User: The target is GTP pyrophosphokinase from Anaerofustis: MDINSPMIKKAINLAFNAHEGQTDKGGMAYIMHPFYIESKLNEEDEIITALLHDTLEDSNLTKEDLLNEGFSTDIIEAIDTLTKKQDDYFDYIYKVKKNDLARKIKLLDLKHNMDLTRLEKITNKDIKRNERYKKAIEILNGDYK

The starting design is a 65-residue minibinder: PTKAEIIKALKANVLKKFKTYYNAMRAVSSVPESHKKYDALMDTRSKARTAYRKAQHAVDRKEAQ

Structure prediction before any mutation:
């Protein structure tokens, strides 16, 4: 597997364009988040999925745009699965669990988002959000249905 | 130093390595694949990615202790 593929370069370009000017809760450039996730991965489809996982939610990119760029349907399906569309958080997590690629990306996504040391001030909301994330990780790692 | 102080220092190094990695990724993004320096820019990206990943693993290892 080649982490320097043309499709990875295309995903890098799309990620920069999609997240231009966006910041996270800690005041860092938002693109640090997809770069954190992809840097831990070794397979091309995993790296591309991580780079683009928030683009359907946080940018004007569509599933059709991604298909026209030449990304595989497996990658597009994983990104779509990772894009929240429902009110119930744990129903969303169970849908993510059913897609192996989305599941792998989500586990890293949760680990990054749970790092409260990235925040200048930690609130009770942040603590409660982390408890929800801990439960999500248990669901994604377990055979409990 | 305490475990918490060590982890704080390791996380500061992660941010330092991220800045290098971000710049390498931006450099690759800013040129087409046909650019005469493209292979060198991708090599720089690969080395910066490895350094960033290594810094993250150091945090992960210390947190697991």
């Amino acid at each position: 597997m080649d982490i320097n593929s043309p499709m990875i370069k295309k995903a890098i370009n799309l990620a920069f364009n999609a997240h231009e000017g966006q910041t996270d809760k800690g005041g860092m450039a938002y693109i640090m988040h997809p770069f954190y996730i992809e840097s831990k991965l070794n397979e091309e489809d995993e790296i591309i999925t991580a780079l683009l996982h928030d683009t359907l939610e946080d940018s004007n990119l569509t599933k059709e745009d991604l298909l026209n760029e030449g990304f595989s349907t497996d990658i597009i399906e994983a990104i779509d699965t990772l894009t929240k569309k429902q009110d119930d958080y744990f129903d969303y997590i169970y849908k993510v669990k059913k897609n192996d690629l989305a599941r792998k990306i989500k586990l890293l996504d949760l680990k990054h988002n749970m790092d409260l040391t990235r925040l200048e001030k930690i609130t009770n909301k942040d603590i409660k959000r982390n408890e929800r994330y801990k439960k999500a990780i248990e669901i994604l790692n377990g055979d409990y249905k | 130093p305490t475990k918490a102080e060590i982890i704080k220092a390791l996380k500061a190094n992660v941010l330092k390595k991220f800045k290098t990695y971000y710049n390498a990724m931006r450099a690759v993004s800013s040129v087409p694949e046909s650019h005469k320096k493209y292979d060198a820019l991708m090599d720089t990206r690969s080395k910066a990615r490895t350094a960033y990943r290594k810094a993250q693993h150091a945090v992960d290892r210390k947190e697991a202790q």

Where do they meet?

Expert: The binder's two helices cover a mostly helical surface. Helix 1 lies against the target's hydrophobic I12, F16, I31, M32 and F35, while helix 2 runs along its more polar stretch from Y36 to N42. All structures and outcomes here are computed predictions, judged at the interface, and none is a measurement.

User: What does R to F at position 49, in helix 2, do?

Expert: Predicted binding is greatly reduced. The binder's R49 forms a salt bridge with the target's E38 and hydrogen bonds to the backbone of E38 and L41. Phenylalanine can do neither, though it rests against I3, I12, F35 and E38, and the binder shifts. Hydrophobic contact seems a poor substitute for those polar bonds.

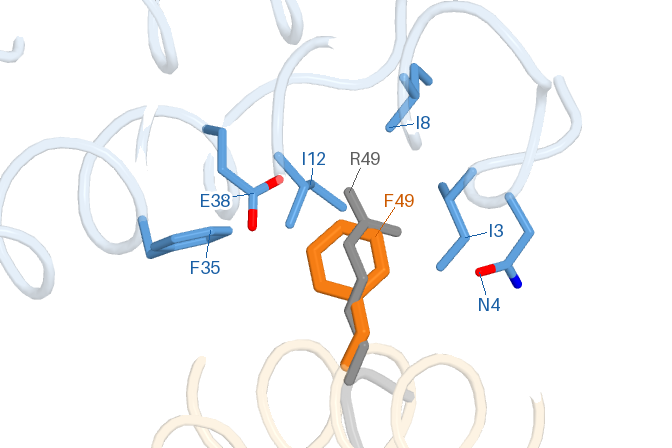
R to F at position 49 near target I3, I12, F35 and E38, with the old binder overlaid on the new pose (old side chain gray, new orange, target blue). Here and below, any dashes link polar atoms that lie close in one sampled model; the discussion ignores those that don't recur across predictions.

User: And M to Q at position 42 with R to W at position 49?

Expert: This mutant is far inferior by the score. Binder M42 touches the target's N4, whereas Q42 only grazes K9. W49 meets the target's M1 and I3 and hydrogen bonds to E38, but lacks the charge for a salt bridge. The pose moves again, and the starting design remains the incumbent, the best so far.

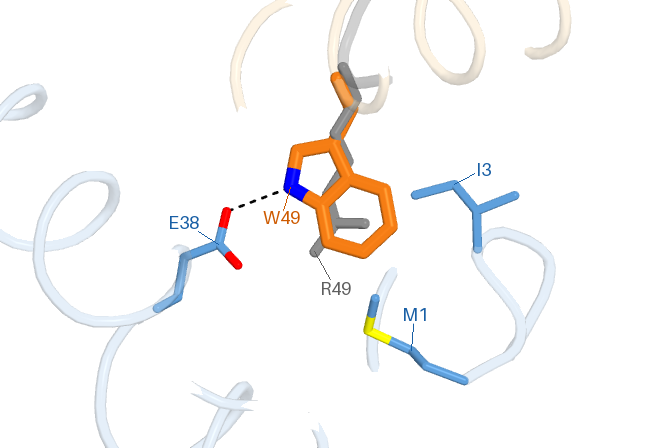
R to W at position 49 beside target M1, I3 and E38, with the old binder overlaid on the new pose.

User: What about Y to R at position 21, in helix 1?

Expert: Predicted affinity is higher, and this mutant becomes the incumbent. Arginine keeps tyrosine's contact with the target's F35 and turns a hydrogen bond to E38 into a salt bridge. The binder also resettles, bringing its F18 against target M28 and I31, and its Y22 against A29. The gain could come from the charge, the new seating or both.

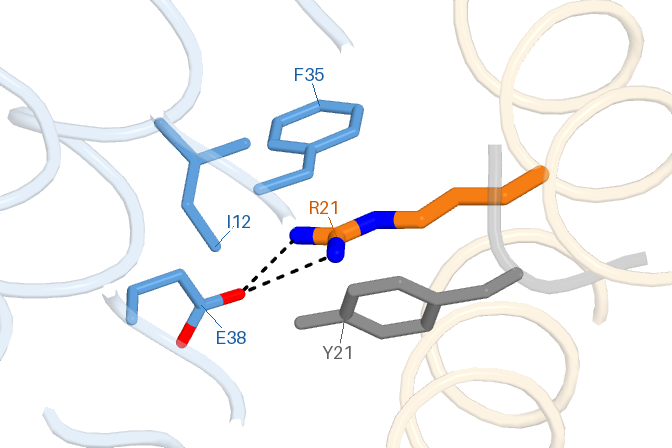
Y to R at position 21, with target I12, F35 and E38.

User: How does Y to F at position 22 compare?

Expert: It is predicted to be neutral, so the incumbent stays. Either ring sits against the target's F16, A29 and I31, suggesting that the hydroxyl adds little. A salt bridge from binder E63 to target K111 disappears without evident cost.

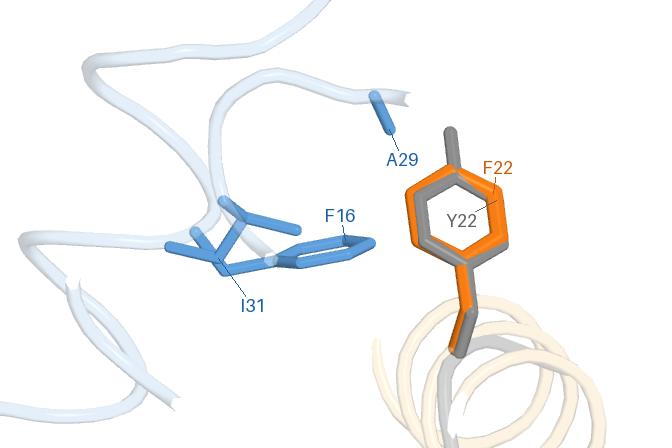
Y to F at position 22, with target F16, A29 and I31.

User: What happens with F to A at position 18 and R to E at position 53?

Expert: The pair is predicted to be highly deleterious. Binder F18 nestles among the target's M28, I31, M32 and F35, while alanine hardly reaches M32. In the incumbent, R53 pairs with target E38 and hydrogen bonds to N42 and the backbone of E38 and L41. Glutamate brings the opposite charge and merely brushes S39. The pose shifts, and either loss could be responsible.

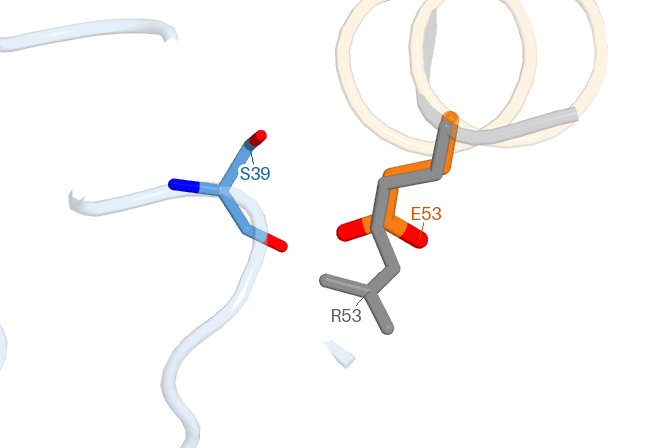
R to E at position 53 near target S39, with the old binder overlaid on the new pose.

User: And Y to N at position 52 with R to M at position 53?

Expert: Predicted binding is sharply reduced, and the mutant cannot be placed reliably. Binder Y52 lies against the target's F35, Y36 and S39 and hydrogen bonds to the Y36 backbone. Asparagine is much shorter, and methionine cannot supply R53's polar bonds, but their separate effects are unknown.

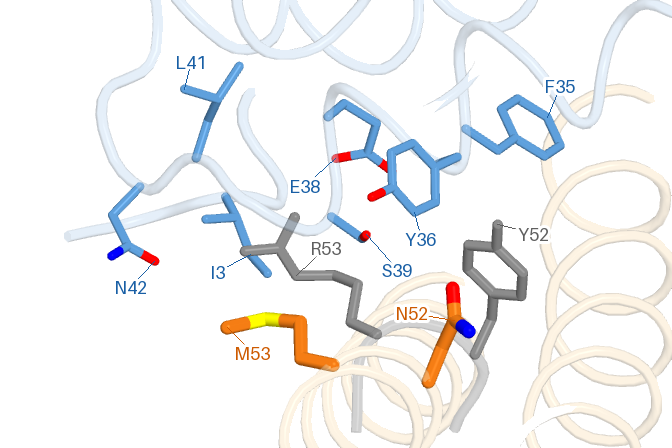
Y to N at position 52 and R to M at position 53, with target F35, Y36, E38, S39 and N42.

User: What about E to R at position 63, near the end of helix 2?

Expert: It is predicted to be very damaging, with no dependable pose. Binder E63 pairs with the target's K111, which arginine might repel. That is at most a partial explanation, since the mutant with F22 loses the same bridge harmlessly.

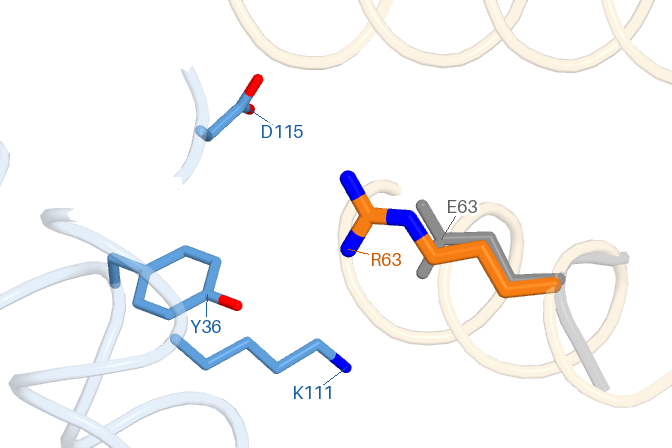
E to R at position 63, overlaid on the earlier design's pose, with target Y36, K111 and D115.

User: How do F to H at position 18 and Q to M at position 56 fare?

Expert: Predicted affinity is much lower. Histidine touches the target's M32 and F35 and hydrogen bonds to the M32 backbone, but loses M28 and I31. Binder Q56 contacts target Y36 and S39 and hydrogen bonds to K40, whereas methionine retains only Y36. The binder shifts, and neither replacement can be singled out.

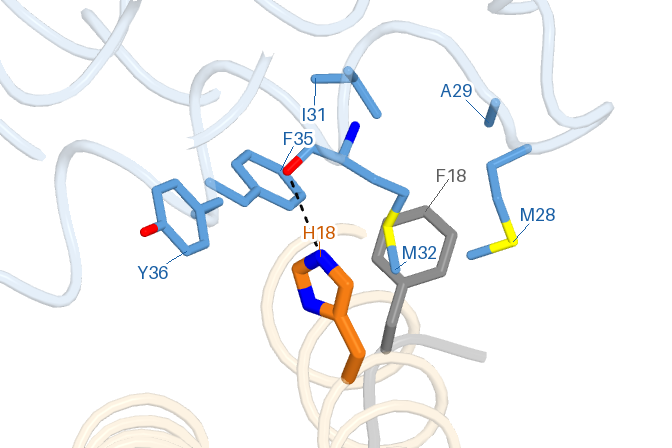
F to H at position 18, with target M28, I31, M32 and F35.

User: And Q to F at position 56 alone?

Expert: By the score it is far inferior, and no trustworthy pose emerges. Like methionine, phenylalanine has no polar tip to offer the target's S39 and K40, and its rigid ring may also crowd Y36.

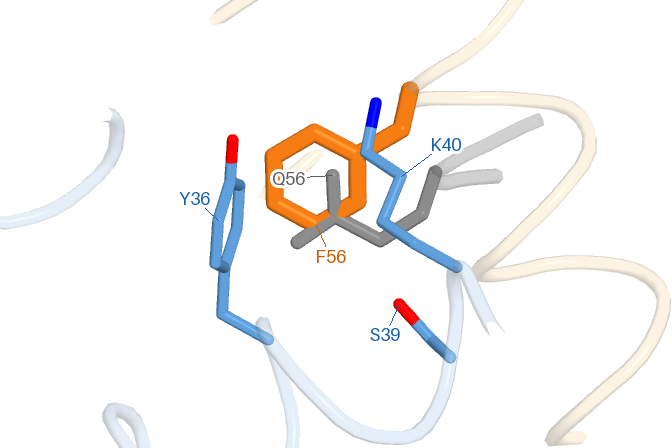
Q to F at position 56, with target Y36, S39 and K40.

User: What does L to W at position 15, in helix 1, do?

Expert: Predicted binding is greatly reduced. Binder L15 rests on the target's M28. The mutant's placement is too uncertain to read contacts from, but tryptophan may simply be too bulky for this edge of the hydrophobic patch.

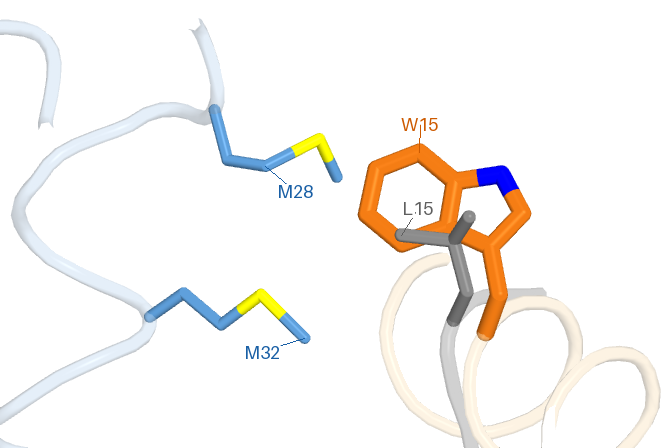
L to W at position 15, with target M28 and M32.

User: What about R to K at position 49 with Y to F at position 52?

Expert: Together they are predicted to be strongly deleterious. In the incumbent, R49 pairs with the target's E38, touches I12 and hydrogen bonds to N4 and the I3 backbone. Lysine scarcely reaches E38. F52 keeps target Y36 and S39 but loses F35 and the backbone hydrogen bond. Retaining a charge and a ring is apparently insufficient, and arginine's branched tip, tyrosine's hydroxyl or both may matter.

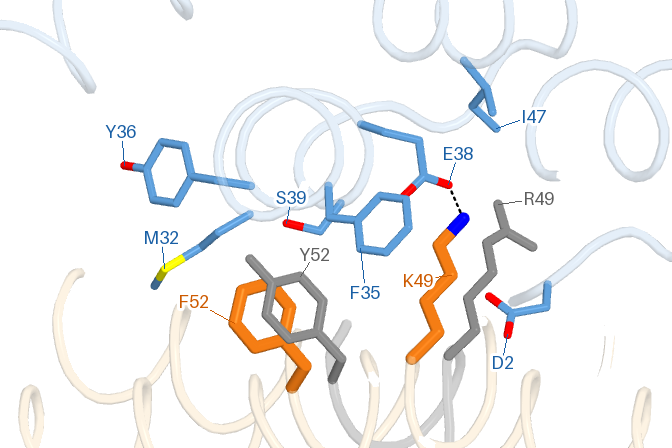
R to K at position 49 and Y to F at position 52, with target F35, Y36, E38 and S39.

User: And F to W at position 18?

Expert: Predicted affinity is far lower. Of phenylalanine's partners on the target, M28, I31, M32 and F35, tryptophan keeps only M32. The binder moves, and its L15 and Y22 lose contacts too, suggesting that the larger ring does not fit.

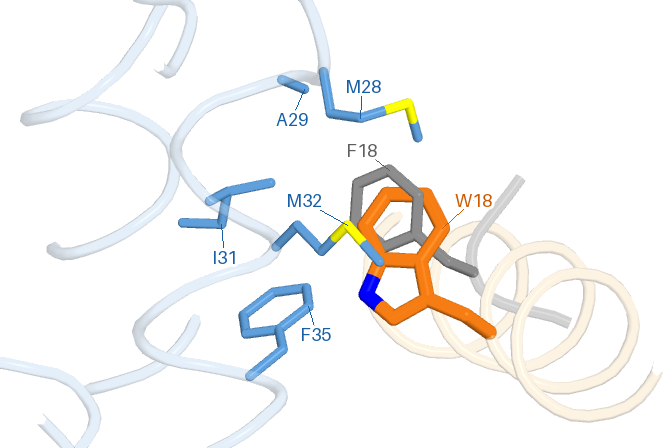
F to W at position 18, with target M28, I31, M32 and F35.

User: How does S to Y at position 46, in helix 2, turn out?

Expert: It is predicted to be severely damaging. Serine only skims the target's N4, while tyrosine reaches I3. However, binder R49 loses its hydrogen bond to the I3 backbone, and R45 its bond to target N13. The added bulk seems to disturb its neighbours.

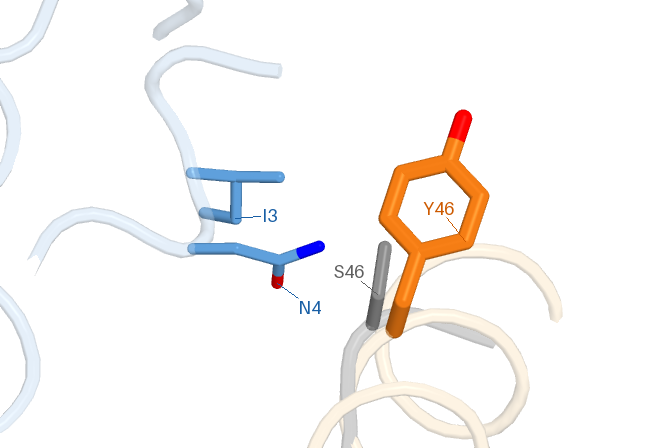
S to Y at position 46 near target I3 and N4, with the old binder overlaid on the new pose.

User: What happens with F to L at position 18 and R to E at position 49?

Expert: The mutant is greatly inferior by the score and has no reliable pose. Leucine offers less surface to the patch around the target's M32, and glutamate puts a negative charge where R49 pairs with target E38. Either could contribute.

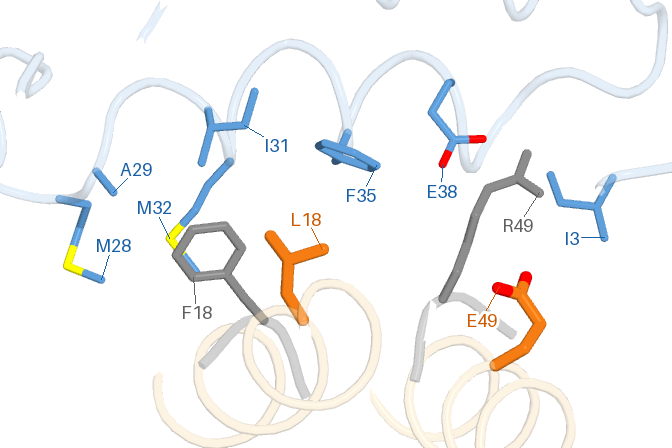
F to L at position 18 and R to E at position 49, with target I3, I31, M32, F35 and E38.

User: And E to L at position 63?

Expert: Predicted binding is much reduced. Leucine gives up the bridge to the target's K111 and makes only glancing contact with D115 and T117. The binder shifts, pulling its F18 off target M28 and I31. With arginine also disfavored, glutamate may help set the pose, though the contacts do not show how.

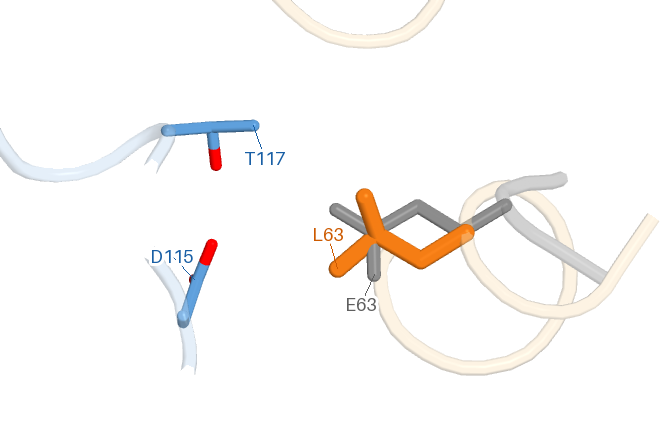
E to L at position 63 near target D115 and T117, with the old binder overlaid on the new pose.

User: What about F to Y at position 18?

Expert: It is predicted to be highly deleterious, leaving the pose unresolved. Tyrosine adds just a hydroxyl, but among the target's I31, M32 and F35 that group may lack room or a polar partner. Taken with the other replacements here, this suggests a close fit to phenylalanine.

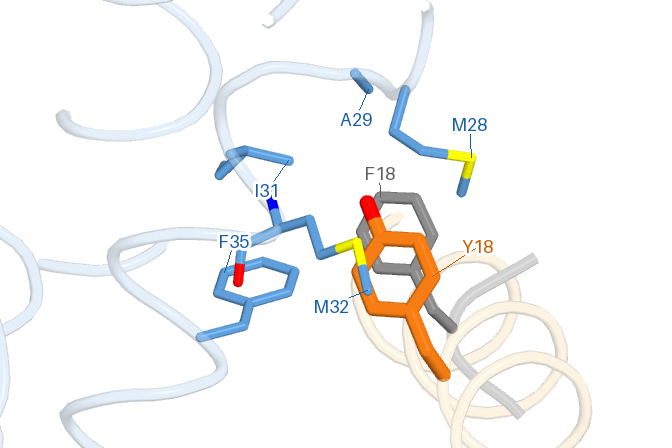
F to Y at position 18, with target M28, I31, M32 and F35.

User: How do R to L at position 21 and R to Q at position 45 fare?

Expert: They are predicted to be advantageous, and this mutant becomes the incumbent. L21 keeps contact with the target's F35 but gives up the E38 salt bridge, so that bridge appears dispensable. Q45 preserves the hydrogen bond to target N13. Binder M25 gains target I31 and F35, and L15 moves from M28 to M32. Better hydrophobic packing may explain the gain, though neither replacement can be credited alone.

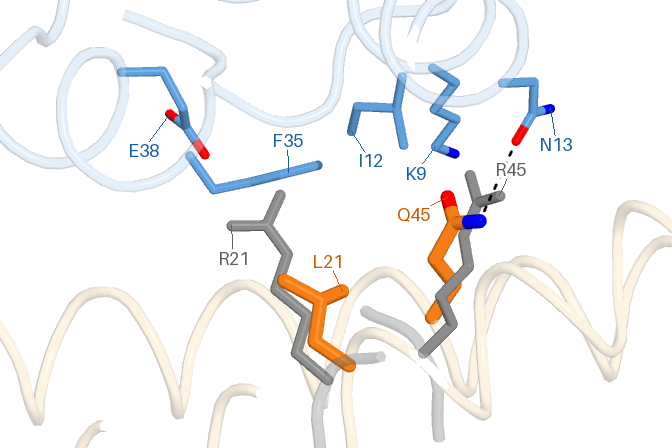
R to L at position 21 and R to Q at position 45, with target K9, I12, N13, F35 and E38.

User: And D to S at position 60, in helix 2?

Expert: Predicted binding is essentially unchanged, and the incumbent stays. A hydrogen bond replaces the salt bridge to the target's K40. Elsewhere, binder R53 gains a bridge to target D2 while R49 loses N4 and I12, so the changes may offset each other.

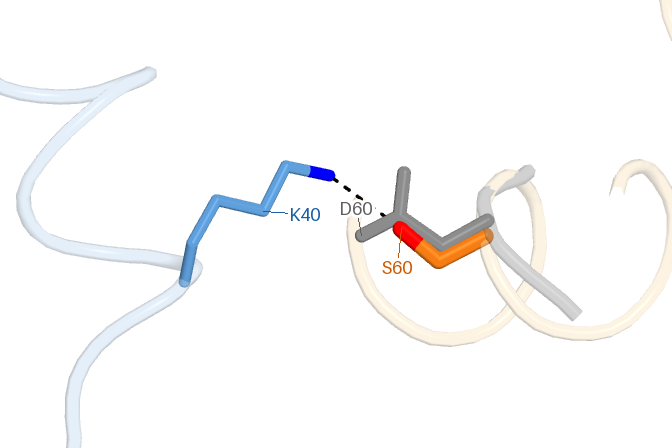
D to S at position 60, with target K40.

User: What about R to L at position 49 with Y to Q at position 52?

Expert: Predicted affinity is lower. Leucine touches the target's I3 and F35 but forfeits arginine's bonds to I3, N4 and E38. Glutamine hydrogen bonds to the backbone of target F35 instead of Y36 and loses the ring's packing. Binder Y38 and Q45 also release target N13. The cost cannot be divided between the replacements.

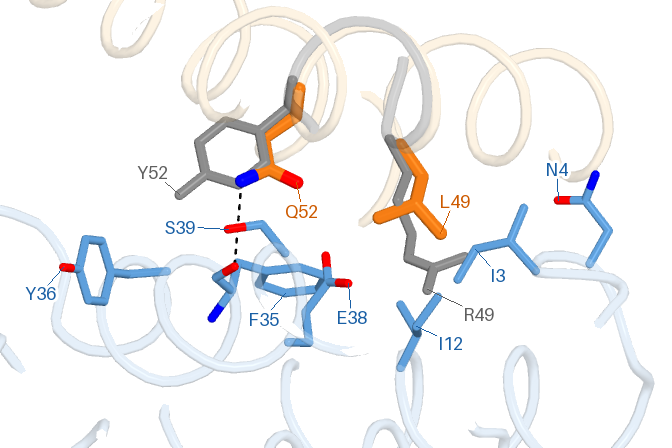
R to L at position 49 and Y to Q at position 52, with target I3, N4, F35, Y36 and E38.

User: Which design is best overall?

Expert: The one with Y to L at position 21, reached through arginine, and R to Q at position 45. It is far superior to the start by the score, and its interface is predicted with confidence.

Its sequence is: PTKAEIIKALKANVLKKFKTLYNAMRAVSSVPESHKKYDALMDTQSKARTAYRKAQHAVDRKEAQ

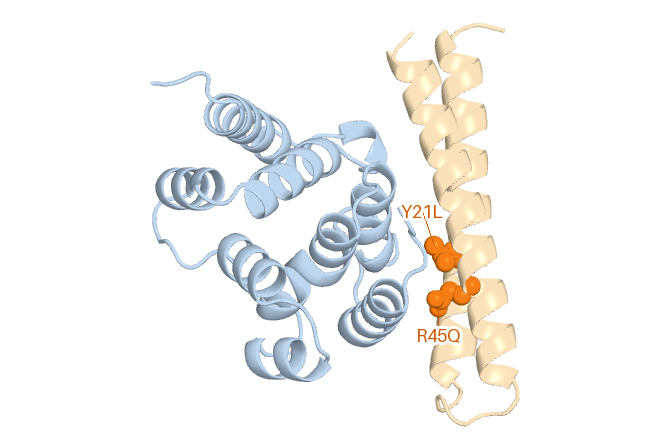
The final complex, with the target pale blue, the binder pale orange and side chains that differ from the start as orange spheres.

User: So what does this target want from a binder?

Expert: On helix 1, the predictions favor closely fitting hydrophobic side chains over the target's I12, F16, I31, M32 and F35. That means phenylalanine at binder position 18, leucine at 15, either tyrosine or phenylalanine at 22, and leucine at 21 when paired with glutamine at 45. M25 also packs here, though it is untested.

On helix 2, they favor polar bonding: arginine at 49 toward the target's I3, N4 and E38, and glutamine at 56 beside Y36 and S39. Y52 and R53 also look worth keeping, though they are only replaced alongside other residues. Glutamate is preferred at 63 for unclear reasons, while 60 accepts aspartate or serine.

The predictions argue against extra bulk at 15, 18 and 46, hydrophobic replacements at 49, 56 and 63, and reversing the charge at 63 or, less certainly, at 49 and 53.